# Fitting a helical minibinder to a PPOX class enzyme

How can a small helical protein complement a surface where acidic and basic side chains lie among aromatic rings and prolines? Covering nonpolar groups is generally favorable, but covering a charge costs energy unless a partner replaces the displaced water. This site, on a PPOX class probable F420-dependent enzyme from Pseudonocardiaceae, poses that problem to a 66-residue minibinder. All structures and outcomes here are computed, and none has been checked by experiment.

Target sequence: MSVTFNDATKALLDGKNFPVVATTNADGSPQSSVVWARRDGDTVVFATVQGRRKERNLRRDPRVSVSVFDMADPENYVEIRGRAEISVEGGRELIDELSRKYVGEDFPPEPPEVVRVLVRVVPEHVTGHSA

Starting binder: MSYYEYVKEEYLKLKKIAEEKKSPEVVKLIKEYMEILKTLYENGKLDEDFASMIYAKMYALVKKLQ

Modelled complex:
Amino acid sequence: MSVTFNDATKALLDGKNFPVVATTNADGSPQSSVVWARRDGDTVVFATVQGRRKERNLRRDPRVSVSVFDMADPENYVEIRGRAEISVEGGRELIDELSRKYVGEDFPPEPPEVVRVLVRVVPEHVTGHSA
Amino acid sequence: MSYYEYVKEEYLKLKKIAEEKKSPEVVKLIKEYMEILKTLYENGKLDEDFASMIYAKMYALVKKLQ
């Protein structure tokens, strides 16, 4: 059964807000980080680099939480819990799109050994004030 | 002053300078700070997510001036 986002959740994800992504380390401890993200239909996408801790964590254990609040009204928030799908295809395009969203320019060129990946969070639960 | 505060303060100074003057000297200055940022990241003083975000912002200043 797929989860759909309401309009408030879509607005939080479409806006220039800064989600916090939580993943599980190998020892079961939490790891969180602030990301640029955008909505793709009823999913959330963010970019990371192959080999980065959050990417390694999600390859091992795809359970993920994404929390986001409205920078202008922080009590207006959601948490999205779900599962991550990771692909190399679309990763470089996504980091450029996110850079344009947040900064207004494409992301700086990177050496070829840097492999940008697209992480798609497929939601299973949405909670919080704006859920 | 933390390395995070240092980098943020330097970015804000560079942004102000870039808004006031378009010159090769300003572009060179921004690129020097981009190298400082990269060095701080490589030496474990900044996490990768923060460093990436600020690096993109500094790069955007360079693009605006060119």

Replacements are always in the binder, and each variant is compared with the baseline, the best design so far.

## Helix 3 and the target arginines

The first variant changes Glu48 to Asp, Ser52 to Asp and Met53 to Ile, all in helix 3. It is predicted to bind better. Where Ser52 only grazes the target, Asp52 forms salt bridges with target Arg52 and Arg116 and rests against target Phe107. Asp48 keeps the bridge to target Arg52, although binder Asp49 loses its own. Ile53 retains target Trp36 but gives up target Val34 and Val35. A carboxylate serving two arginines plausibly explains the gain, though it is not tested alone. All three replacements enter the baseline.

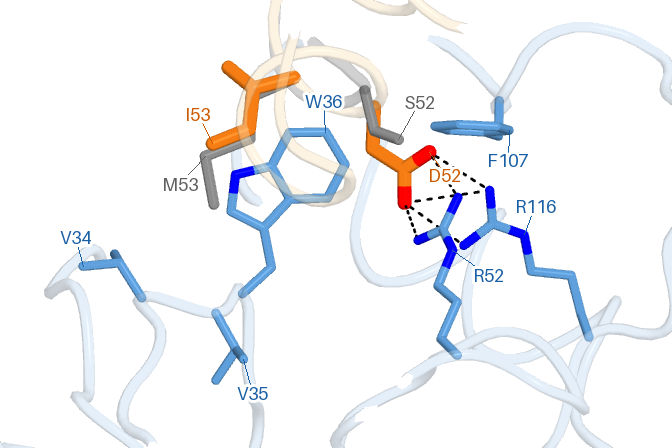
Ser52 to Asp and Met53 to Ile near target Trp36, Arg52 and Arg116, with old side chains gray, new ones orange and target residues blue. Dashes in these pictures mark polar contacts in a single prediction; the text goes by what most predictions agree on, which may be fewer bonds.

Changing Asp48 to Tyr and Ile53 to Thr scores far below the baseline. No reliable pose emerges, but the variant removes a charge paired with target Arg52 and puts a hydroxyl where isoleucine meets target Trp36, and either could be costly.

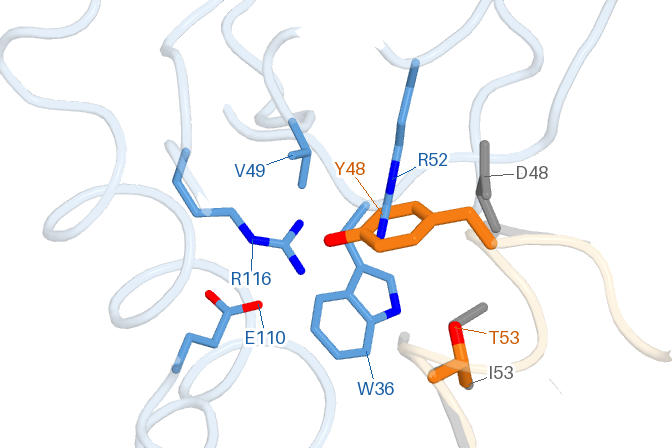
Asp48 to Tyr and Ile53 to Thr, overlaid on the baseline pose near target Trp36 and Arg52.

With Asp48 to Glu, Asp52 to Trp and Ile53 to Ala, predicted binding is greatly reduced. The binder's placement is uncertain. Presumably tryptophan cannot satisfy the target arginines, while alanine offers target Trp36 little surface.

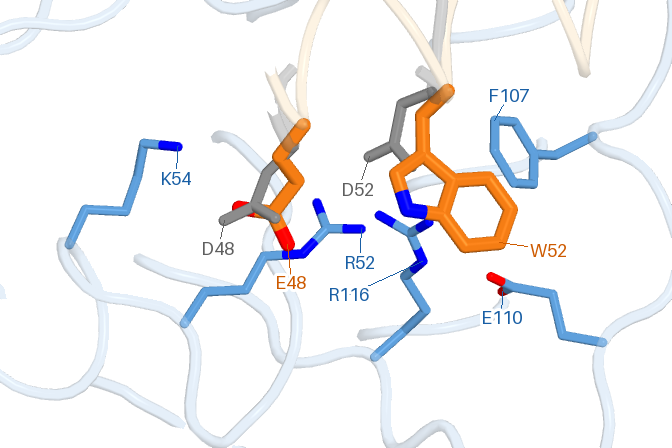
Asp52 to Trp and Asp48 to Glu, overlaid on the baseline pose near target Arg52 and Arg116.

## Along the face of helix 3

Lys57 to Arg with Tyr59 to His comes out far behind in the prediction. Lys57 lies against target Val103, which arginine only brushes. Tyr59 spans target Phe107, Pro108 and Pro109, whereas the smaller histidine reaches just Pro108. Lost nonpolar contact is the likely cost.

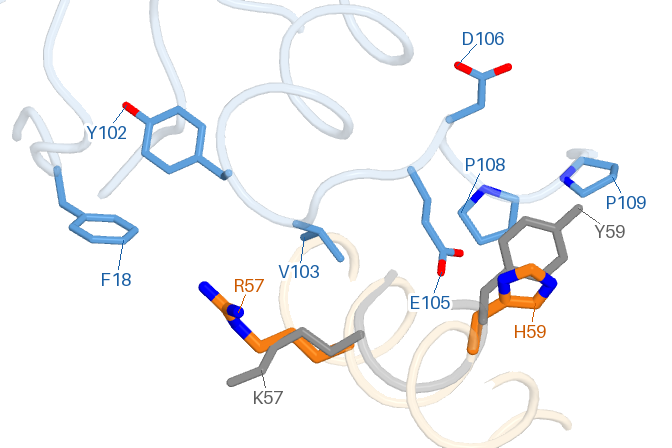
Tyr59 to His and Lys57 to Arg beside target Val103, Pro108 and Pro109.

Pairing Asp52 to Met with Tyr59 to Phe is computed to be strongly unfavorable. There is no dependable structure to inspect. Phenylalanine preserves a ring for the target prolines, so suspicion falls on methionine, which cannot form salt bridges.

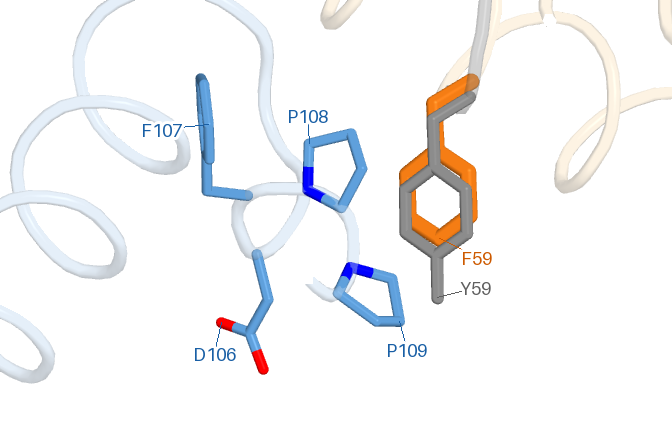
Tyr59 to Phe beside target Phe107, Pro108 and Pro109.

A variant carrying Ile53 to Val and Ala56 to Leu is predicted to bind much worse. Its pose is unresolved. Ala56 sits against target Phe107, where leucine may not fit, and valine may cover less of target Trp36.

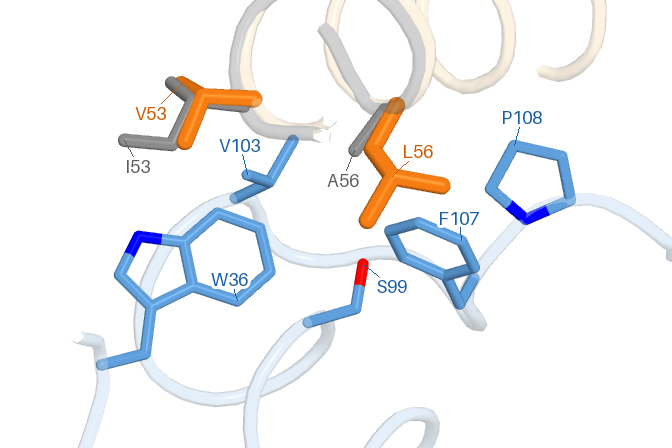
Ala56 to Leu and Ile53 to Val, overlaid on the baseline pose near target Trp36 and Phe107.

Together, Asp48 to Glu, Phe50 to Leu and Asp52 to Ser score far below the baseline. The complex cannot be modelled with confidence. Serine removes the charge facing the target arginines, while Phe50, which has no lasting target contact, might support the binder's own fold.

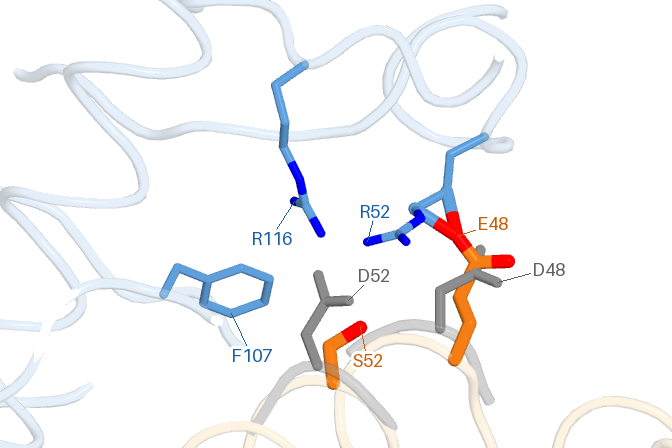
Asp52 to Ser and Asp48 to Glu near target Arg52, Phe107 and Arg116.

## Helices 1 and 2

With Leu12 to Glu in helix 1 and Lys31 to Glu in helix 2, predicted binding is improved. Neither position contacts the target steadily, before or after, yet the interface shifts. Binder Tyr6 gains a hydrogen bond to the backbone of target Pro109 and contact with target Pro111, and binder Asp49 gains a hydrogen bond to target Thr48. Meanwhile, binder Asp48 loses its salt bridge, Lys57 leaves target Val103, and Tyr59 leaves target Phe107. The contacts do not reveal how the glutamates cause this. Both join the baseline.

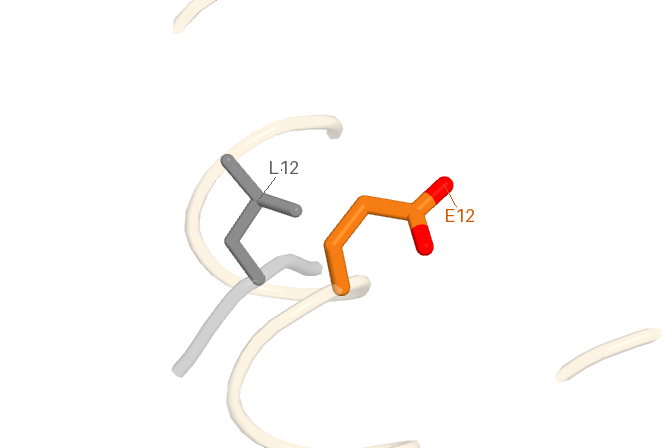
Leu12 to Glu, with the earlier binder overlaid on the new pose and no target residue close enough to draw.

## The target's proline-rich loop and aromatic rings

Tyr59 to Leu plus Ala60 to Gln is computed to be highly unfavorable. Leucine keeps target Pro108 but loses Pro109, and glutamine only skims target Tyr102 and Val103, whereas alanine nestles against target Val103 and Glu105. Binder Tyr55 also loses its hydrogen bond to the target Pro109 backbone, suggesting a poorer fit along the loop.

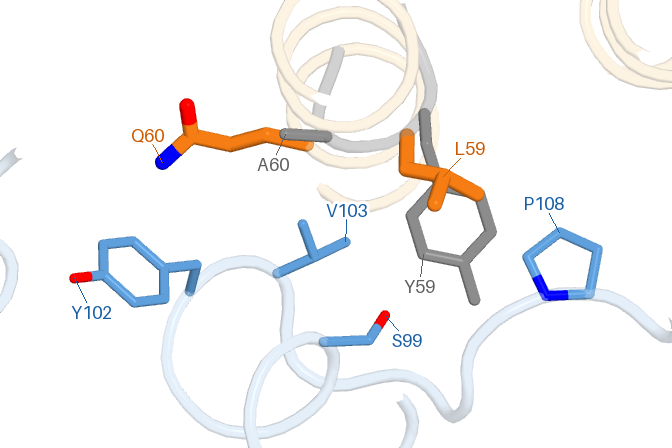
Tyr59 to Leu and Ala60 to Gln near target Val103 and Pro108, with the earlier binder overlaid on the new pose.

Changing Ile30 to Leu and Ile53 to Tyr comes out behind in the prediction. Position 30, in helix 2, remains without steady target contact. Tyrosine reaches beyond target Trp36 to Phe107 and Pro108, but the binder adopts a different pose, perhaps to accommodate the ring.

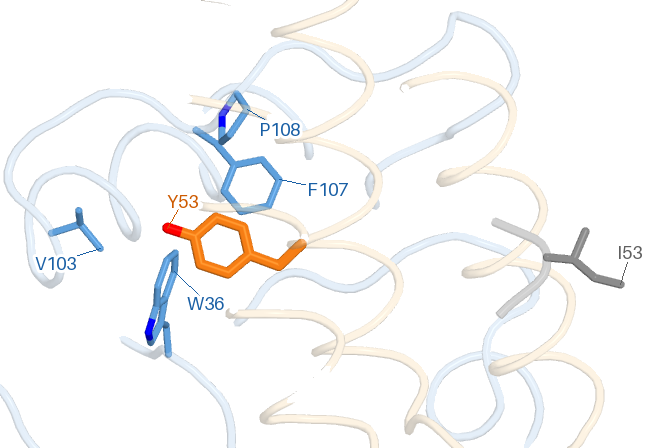
Ile53 to Tyr near target Trp36, Phe107 and Pro108, with the earlier binder overlaid on the new pose.

After Tyr6 to Met and Lys64 to Phe, predicted binding is sharply reduced. Methionine still touches target Pro111 but lacks the hydrogen bond to target Pro109, and Phe64 loses lysine's marginal contact with target Val103 and Glu105. Binder Ala60 leaves target Val103, and binder Asp52 approaches the like charge of target Glu110. These changes apparently outweigh a new salt bridge from binder Lys63 to target Glu105.

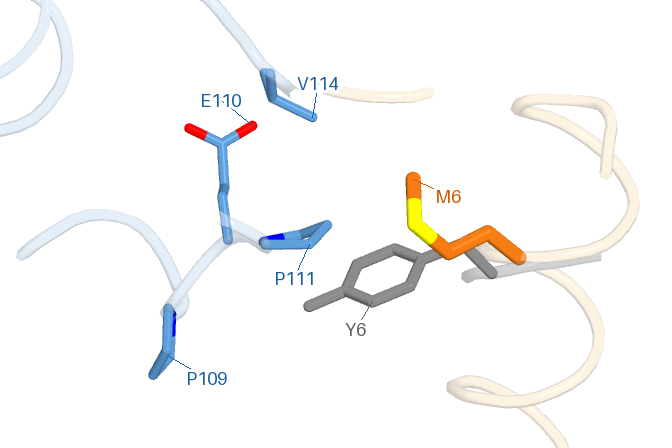
Tyr6 to Met beside target Pro109, Glu110 and Pro111.

Combining Tyr6 to Phe, Asp52 to Ser and Ile53 to Met leaves predicted binding essentially unchanged. Phe6 trades the backbone hydrogen bond for contact with target Glu110, Ser52 hydrogen-bonds to both target arginines, and Met53 touches target Val35 as well as Trp36. Binder Tyr3 and Asp48 gain hydrogen bonds to target Glu110 and Arg52, respectively, which may offset the lost salt bridges. A charge at position 52 thus appears dispensable in this setting. The baseline is retained.

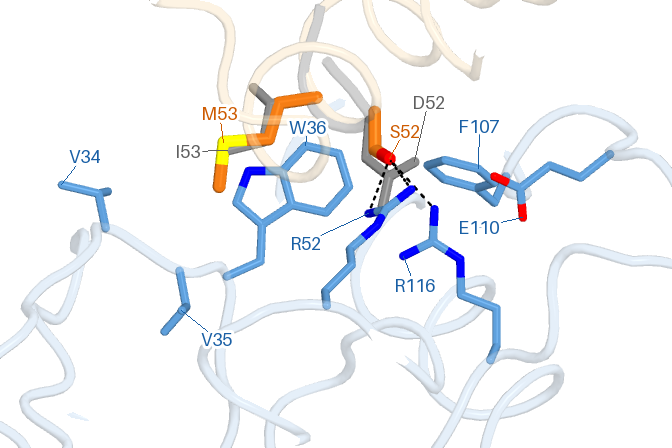
Asp52 to Ser and Ile53 to Met near target Val35, Trp36, Arg52 and Arg116.

Tyr6 to Phe with Ala56 to Met scores far below the baseline. Phe6 makes the same contacts as in the preceding variant, which points toward methionine. It reaches past target Trp36 and Phe107 to Val103, Glu105 and Pro108, but binder Ile53 loses target Trp36 and binder Ala60 loses target Glu105. The longer side chain seems to displace its neighbors.

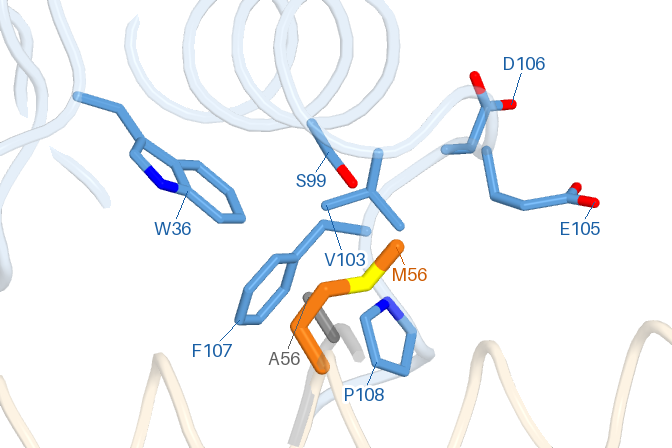
Ala56 to Met among target Trp36, Val103, Glu105 and Phe107.

## The start of helix 3

The variant with Asp47 to Thr, Asp49 to Trp and Asp52 to Leu is predicted to bind far worse. Loop position 47 loses only faint contacts. Trp49 lies on target Val34, Val35 and Trp36, and Leu52 on target Trp36 and Phe107, but the aspartates' bonds to target Thr48, Arg52, Lys54 and Arg116 disappear. Added nonpolar contact probably cannot repay the loss of that polar network.

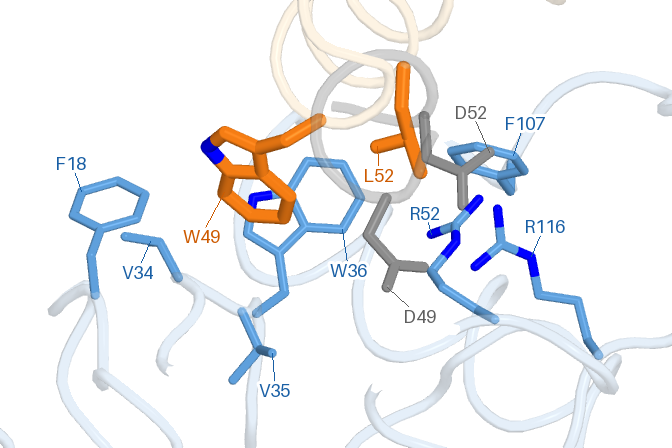
Asp49 to Trp and Asp52 to Leu near target Trp36, Arg52 and Arg116.

## The binder's aromatic side chains

Changing Tyr3 to Phe, Tyr6 to Phe and Tyr59 to Phe scores about level with the baseline, which stays in place. Phe3 exchanges glancing contacts for target Pro111, Phe6 lies along target Pro109 to Pro111, and Phe59 keeps target Pro108 and Pro109. The rings seem to matter more than their hydroxyls, consistent with the tendency of aromatic faces to stack on proline.

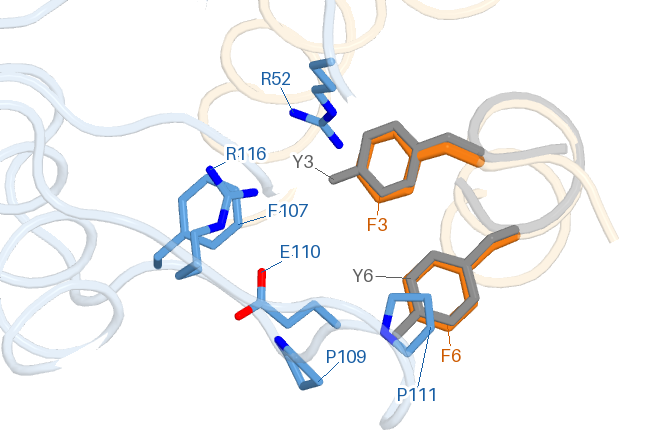
Tyr6 to Phe and Tyr3 to Phe near target Pro109, Glu110 and Pro111.

## The center and ends of helix 3

Asp48 to Ala, Asp52 to Glu and Ala56 to Asn together come out far behind in the prediction. No trustworthy pose results. Alanine offers target Arg52 less contact, glutamate may carry its charge too far, and asparagine may crowd target Trp36 and Phe107.

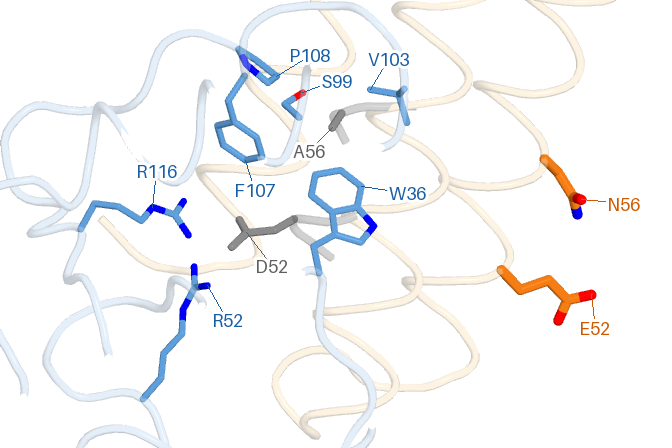
Ala56 to Asn and Asp52 to Glu, overlaid on the baseline pose near target Trp36, Arg52 and Phe107.

Ile53 to Asp with Lys63 to Leu is computed to be very unfavorable. The binding geometry is uncertain, but aspartate would place a charge against target Trp36, and leucine would remove a positive charge near target Glu105.

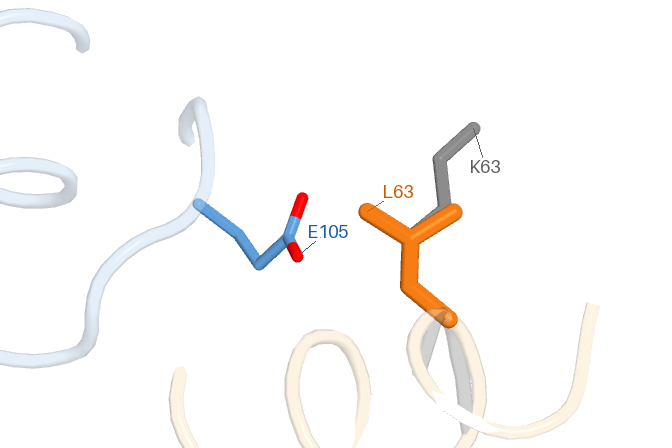
Lys63 to Leu, overlaid on the baseline pose beside target Glu105.

## The whole interface

The best design carries Leu12 to Glu, Lys31 to Glu, Glu48 to Asp, Ser52 to Asp and Met53 to Ile. It is predicted to bind far better than the starting binder, with a confidently modelled interface.

Final binder: MSYYEYVKEEYEKLKKIAEEKKSPEVVKLIEEYMEILKTLYENGKLDDDFADIIYAKMYALVKKLQ

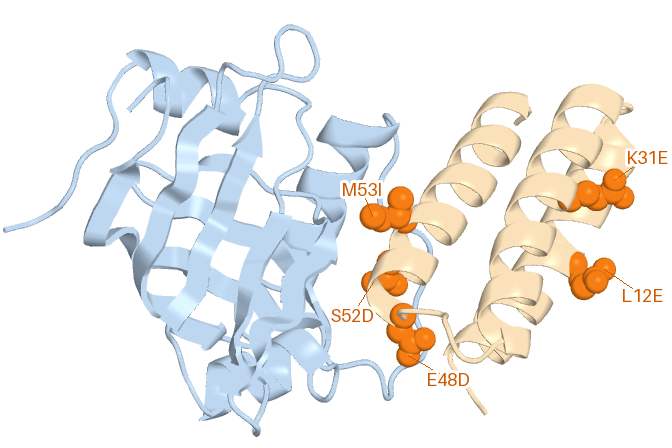
The final complex, with the target pale blue, the binder pale orange and the changed side chains as orange spheres.

The predictions favor a helix that begins with short acidic side chains: Asp49 for target Thr48, Arg52 and Lys54, and Asp52 for target Arg52 and Arg116, with serine tolerated at 52 in one combination. Farther along, they favor a medium-sized nonpolar residue at 53 against target Trp36, and alanine at 56 and 60. Aromatic rings at binder positions 6, 55 and 59 cover the target's proline-rich loop, and Lys63 lies beside target Glu105. Away from the interface, glutamates at 12 and 31 are favored as a pair.

Although these replacements come in combinations, the predictions argue against nonpolar residues at 49 and 52, polar or aromatic residues at 53, larger side chains at 56 and 60, and anything tried at 6 and 59 other than tyrosine or phenylalanine.